# Substitutions in a minibinder against an ImmA/IrrE family metallo-endopeptidase

The surface covered by the binder was mostly helical, with exposed tryptophans and leucines set among charged side chains. It belonged to an ImmA/IrrE family metallo-endopeptidase from Armatimonas sp., possibly a single domain of that protein. The 91-residue minibinder faced it with four strands and a loop. All structures and binding outcomes here came from computational prediction and were not measured.

Target sequence: PSAAGGAMARAAERRFGDTLVLWSFGWGESDRIAWEIVSRIREGVLSLGKKSRTLEQIAKFFNVKLRWDHESTEPGGYLPPLNDGGEGTILISPKLAPHRKWRVFVHELAHHLMHEWVAGACYSAVKVVLAGNPDCGPLRHAIARRVEQLLAEL

Starting binder sequence: MKPEELLKAILELFPEAKELYRDKTVVEGEGISRYRLQYRNYILNVFANFEDDEVYKIIVEIFEIGEEERKYVEKLKNIEEVEKFLKEKLG

Each mutant was built on the running best, initially the starting design, and compared with it.

## I32W and E61A

The first mutant changed I to W at position 32 and E to A at position 61. Predicted affinity worsened sharply, and no reliable bound structure emerged. On binder strand 2, I32 had nestled against target W35, R42 and L154, while E61 on strand 4 had formed a salt bridge with target R146. Tryptophan may have crowded the site and alanine removed a charge partner, but their effects could not be separated.

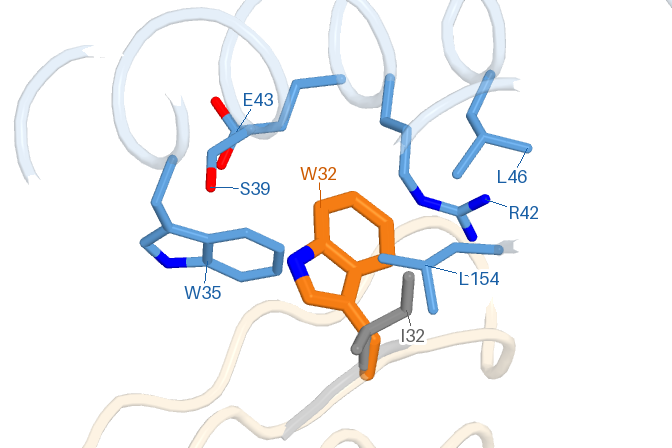
I32W laid onto the earlier design's pose, with the old side chain gray, the new one orange and target residues including W35, R42 and L154 blue. Throughout, dashed lines are the polar contacts of just the one model drawn; the text follows the consensus of the predictions, so the two can differ.

## K18M and R70L

The computed verdict on K to M at position 18 with R to L at position 70 was greatly reduced binding. Binder K18, on strand 1, had no lasting target contact. The binder's loop residue R70 had lain against target Q149 and formed a salt bridge with E153, which leucine could not do. That loss was a plausible but unisolated cause, and the mutant's placement was uncertain.

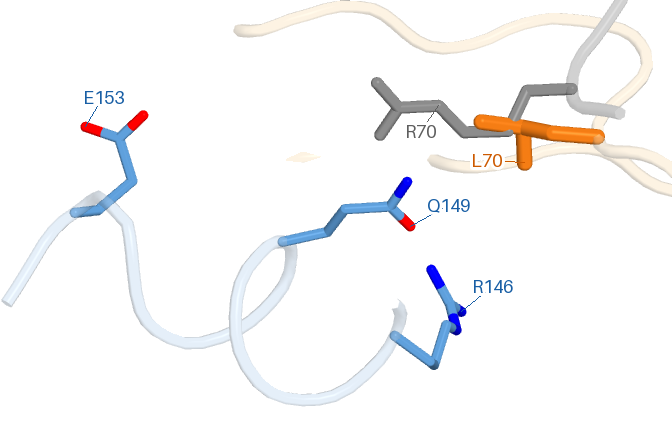
R70L beside target R146, Q149 and E153.

## V27L and K57Q

With V to L at position 27 and K to Q at position 57, predicted binding came out far weaker, without a dependable pose. Binder V27 on strand 1 had rested against target E43 and L46, and K57 on strand 4 had hydrogen-bonded to the backbone of target E153. Either the larger leucine or the shorter, neutral glutamine could have disturbed the fit.

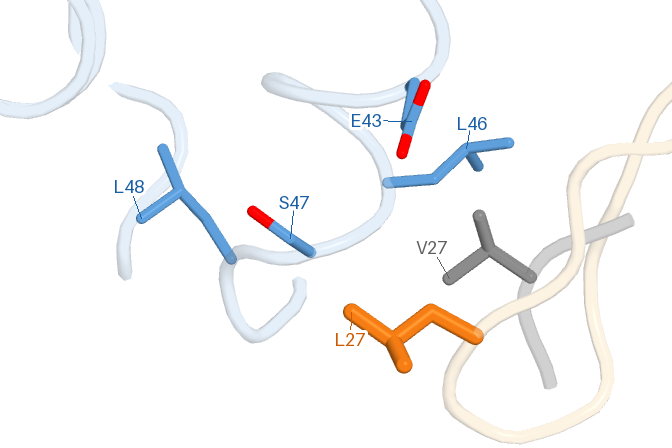
V27L beside target E43, L46, S47 and L48.

## R34K and I65E

Swapping R to K at position 34 and I to E at position 65 left a much weaker predicted binder that could not be placed with confidence. Binder R34 on strand 2 had paired with target D31 and lain against W35, and I65 in the loop had touched target L22. Lysine kept the charge but lacked arginine's flat end, while glutamate put a charge at a hydrophobic contact. Either might have mattered.

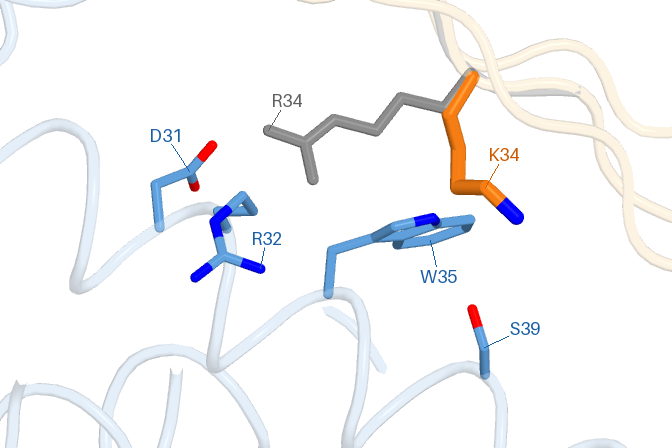
R34K laid onto the earlier design's pose, near target D31, R32 and W35.

## E61R

With E to R at position 61, the binder was expected to bind far less avidly, and its pose was unresolved. Binder E61 had sat near the like-charged target E153 as well as its partner, target R146. The result suggested that attraction to R146 outweighed that repulsion, consistent with the earlier alanine mutant.

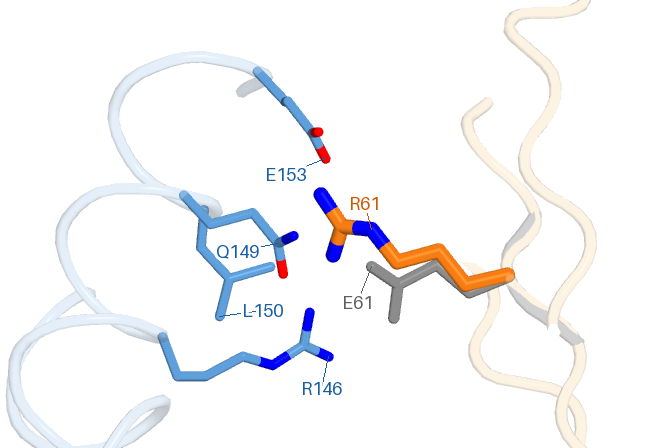
E61R laid onto the earlier design's pose, near target R146, Q149, L150 and E153.

## D23A and K57R

Against the running best, D to A at position 23 with K to R at position 57 was predicted to make a far poorer binder, with no settled pose. Binder D23 on strand 1 had hydrogen-bonded to target W35, which an alanine side chain could not do. Arginine kept the charge of binder K57 but brought a bulkier end to the target E153 backbone. Neither change could be blamed alone.

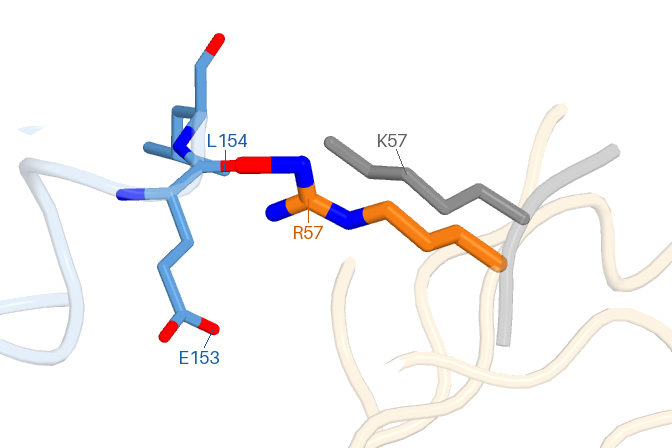
K57R beside target E153 and L154.

## K57H

For K to H at position 57, computed affinity fell steeply and the binder's placement became unreliable. Histidine is shorter than lysine and mostly neutral, so it probably could not keep the hydrogen bond to the target E153 backbone. Together with the glutamine and arginine mutants, this hinted that lysine's reach and compact charged tip both mattered.

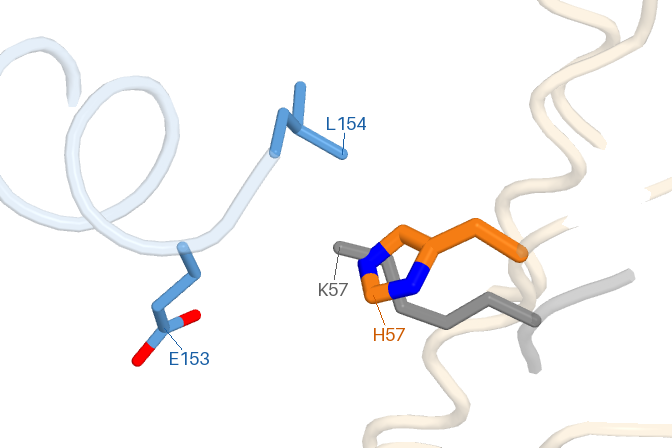
K57H beside target E153 and L154.

## Y21I and R70N

The predicted verdict on Y to I at position 21 with R to N at position 70 was much reduced binding, without a credible pose. Binder Y21 on strand 1 had only grazed target W35. Asparagine lacked the length and charge with which binder R70 had engaged target Q149 and E153, making it the likelier, though unproven, cause.

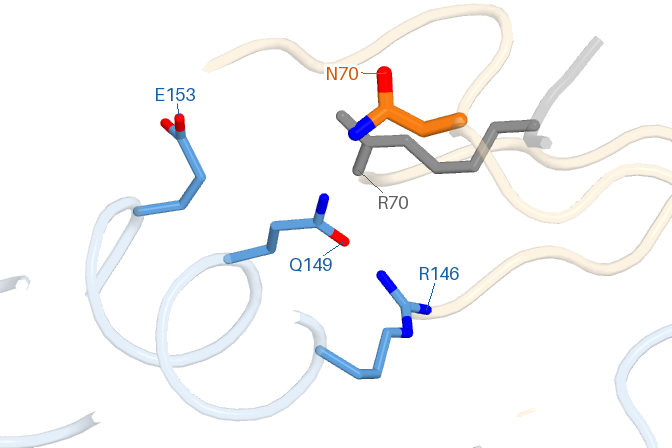
R70N beside target R146, Q149 and E153.

## F63Y

With F to Y at position 63, modelled binding came out weaker, though by less than in the preceding mutants. Binder F63 on strand 4 had leaned against target W27, and the tyrosine version had no trustworthy pose. The added hydroxyl may have lacked room or a partner at this aromatic contact.

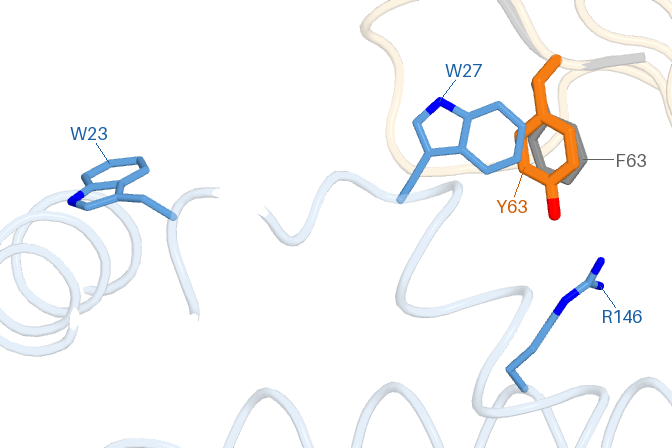
F63Y beside target W23, W27 and R146.

## R70K

Swapping R to K at position 70 left a far weaker predicted binder, with its position on the target in doubt. Charge alone was apparently insufficient. Arginine's longer reach and broad guanidinium group may have let it lie against target Q149 while pairing with E153, a combination that lysine, leucine and asparagine would all struggle to match.

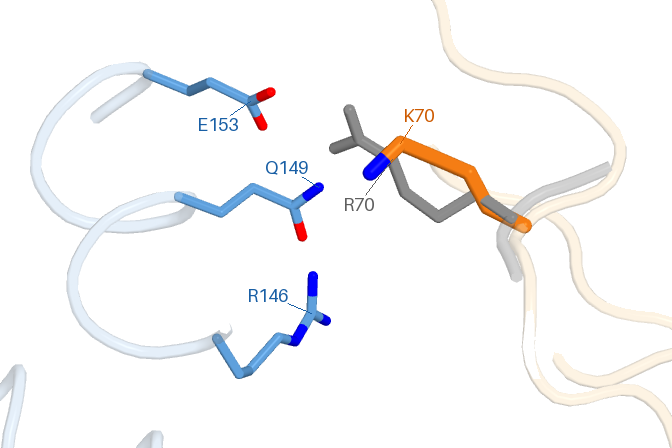
R70K laid onto the earlier design's pose, near target R146, Q149 and E153.

## V27L and R34G

With V to L at position 27 and R to G at position 34, the binder was expected to hold the target much less tightly, and no firm pose was found. Glycine removed the side chain facing target D31 and W35, and it tends to destabilize strands. Leucine again added bulk beside target E43 and L46, but was never tested alone.

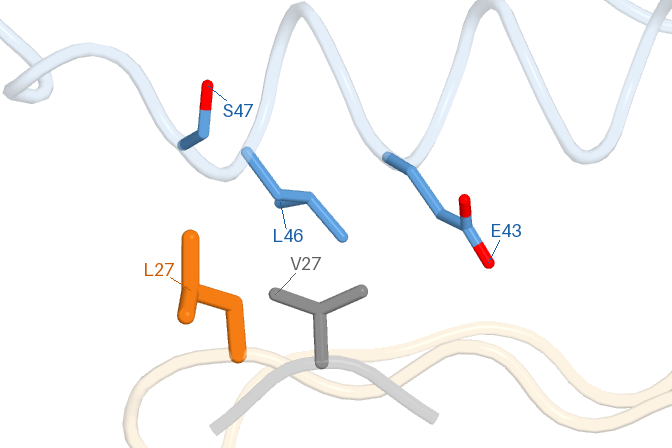
V27L beside target E43, L46 and S47.

## Q38M and N49H

Against the running best, Q to M at position 38 with N to H at position 49 gave a far poorer predicted binder with an uncertain pose. Binder Q38 on strand 2 had only brushed target T19, as N49 on strand 3 had target R42 and L154. Such faint contacts did not explain the drop.

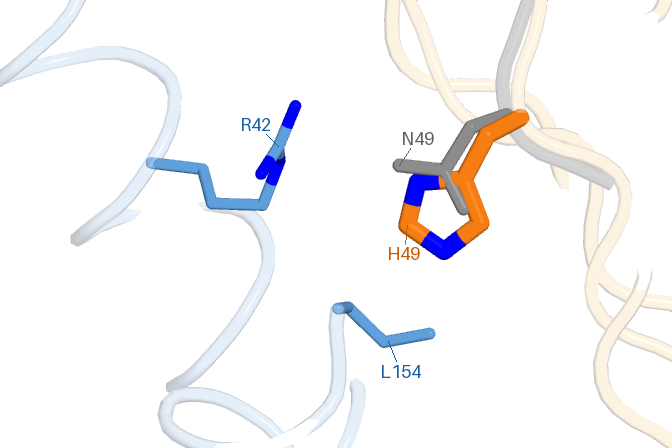
N49H laid onto the earlier design's pose, near target R42 and L154.

## T25S

For T to S at position 25, predicted affinity improved. On binder strand 1, threonine had made only glancing contact with target S39 and E43, whereas serine hydrogen-bonded to E43. Losing the methyl group may have freed the hydroxyl to turn toward the carboxylate. This mutant became the running best.

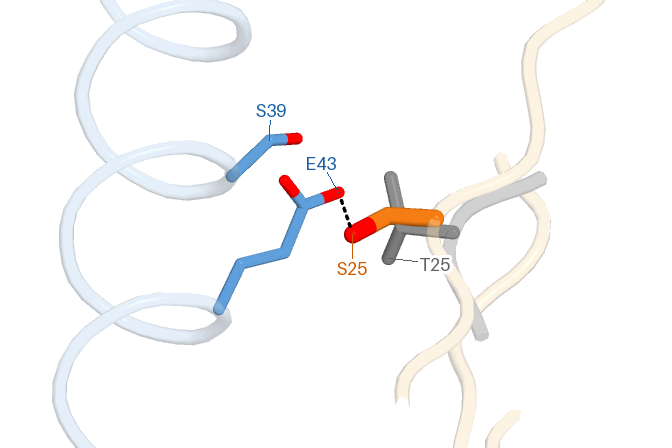
T25S beside target S39 and E43.

## E61R with S25 in place

The computed verdict on E to R at position 61, now in the S25 background, was greatly reduced binding with no dependable pose. Binder E61 had still been paired with target R146, so arginine again presumably exchanged attraction for repulsion. The hydrogen bond gained on strand 1 did not compensate.

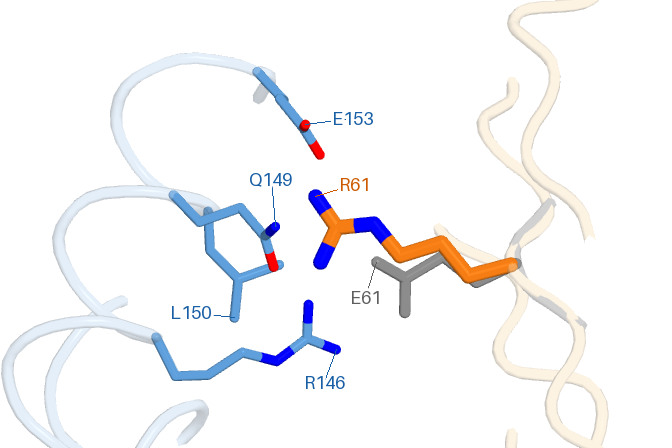
E61R laid onto the earlier design's pose, near target R146, Q149, L150 and E153.

## A48F and E68D

With A to F at position 48 and E to D at position 68, predicted binding came out far weaker and the pose was unclear. Binder A48 on strand 3 had no persistent target contact, and E68 in the loop by then only skimmed target W27. The contacts offered no explanation, although a large ring at position 48 might have strained the binder's own fold.

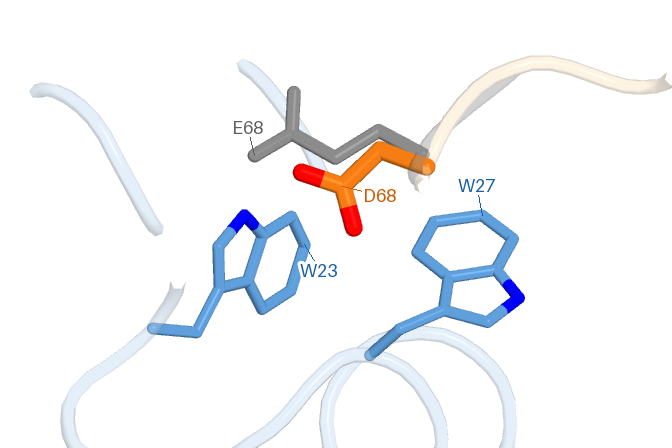
E68D laid onto the earlier design's pose, near target W23 and W27.

## F47D

Swapping F to D at position 47 left a much weaker predicted binder, lacking a convincing pose. From binder strand 3, F47 had pressed against target W35, L150 and L154. Aspartate probably left this hydrophobic patch unfilled while placing a charge where it was costly to bury.

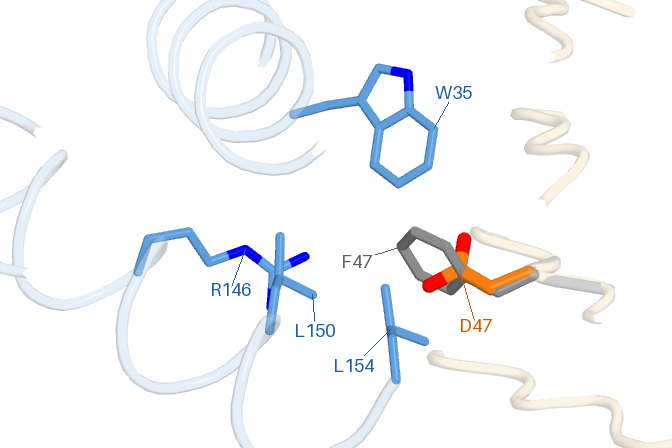
F47D laid onto the earlier design's pose, near target W35, R146, L150 and L154.

## S33A and R34Y

With S to A at position 33 and R to Y at position 34, the binder was expected to bind more avidly. Position 33, on binder strand 2, had no regular target contact before or after. Binder Y34 replaced the salt bridge to target D31 with a hydrogen bond and stayed against W35. Elsewhere, binder Y21 gained contact with target R32, and binder S25 with target W35.

A flat group able to donate a hydrogen bond may have mattered more than charge at position 34, which would also fit the lysine and glycine mutants. Neither substitution was tested alone, and both were carried forward in the new running best.

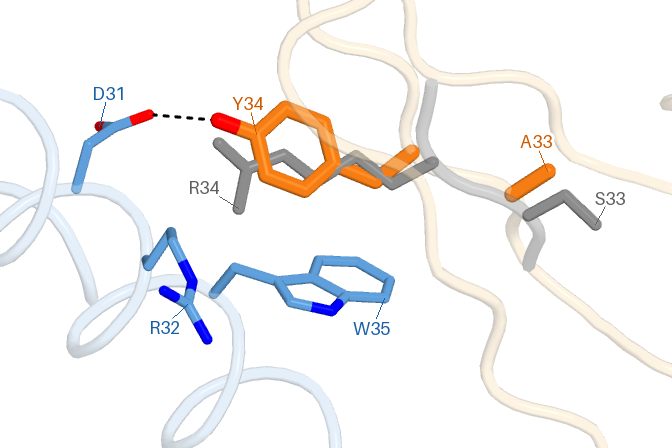
R34Y and S33A, with target D31, R32 and W35.

## E68D

Against the running best, E to D at position 68 was predicted to leave a poorer binder. Both side chains made only marginal contact with target W27 from the binder's loop, so the contacts did not account for the decline. Glutamate was retained.

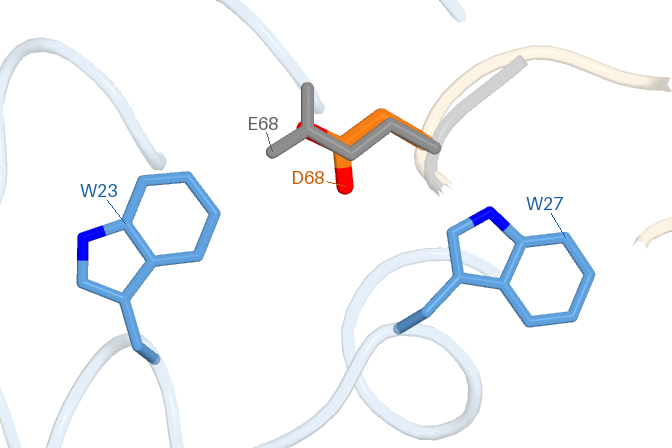
E68D beside target W23 and W27.

## The final design and what the target wanted

The best design overall carried T to S at position 25, S to A at position 33 and R to Y at position 34. Its predicted binding was far better than that of the starting design, and its interface was modelled with confidence.

Final binder sequence: MKPEELLKAILELFPEAKELYRDKSVVEGEGIAYYRLQYRNYILNVFANFEDDEVYKIIVEIFEIGEEERKYVEKLKNIEEVEKFLKEKLG

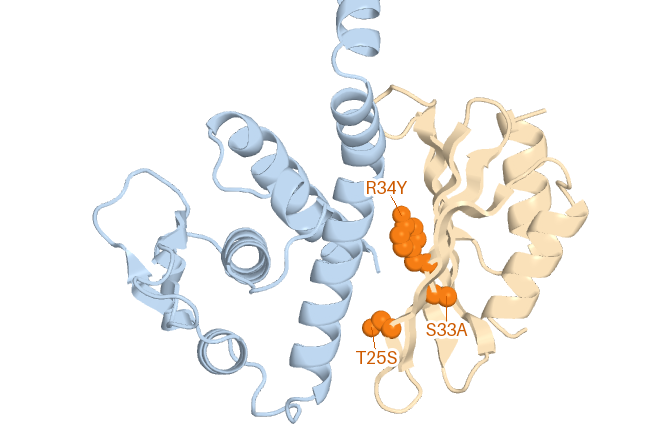
The final complex, with the target pale blue, the binder pale orange and the side chains that differ from the start shown as orange spheres.

The predictions favored hydrophobic cover for target W35, L150 and L154, supplied by binder F47 with I32 alongside. They also favored phenylalanine at binder position 63, against target W27. Binder V27 covered target L46, and mutants that enlarged it or I32 fared badly, though always with a second substitution present.

Around this core, the predictions favored closely matched polar groups. These were a small hydroxyl at binder position 25 for target E43 and, less certainly, tyrosine at position 34 for target D31 and W35, with binder D23 also hydrogen-bonding to W35. Toward the end of the target chain, they favored binder E61 for target R146, binder K57 for the target E153 backbone, and binder R70 for target Q149 and E153.

The changes to avoid were a charge at binder position 47, a charge reversal at 61, and even conservative replacements at 57, 63, 68 and 70.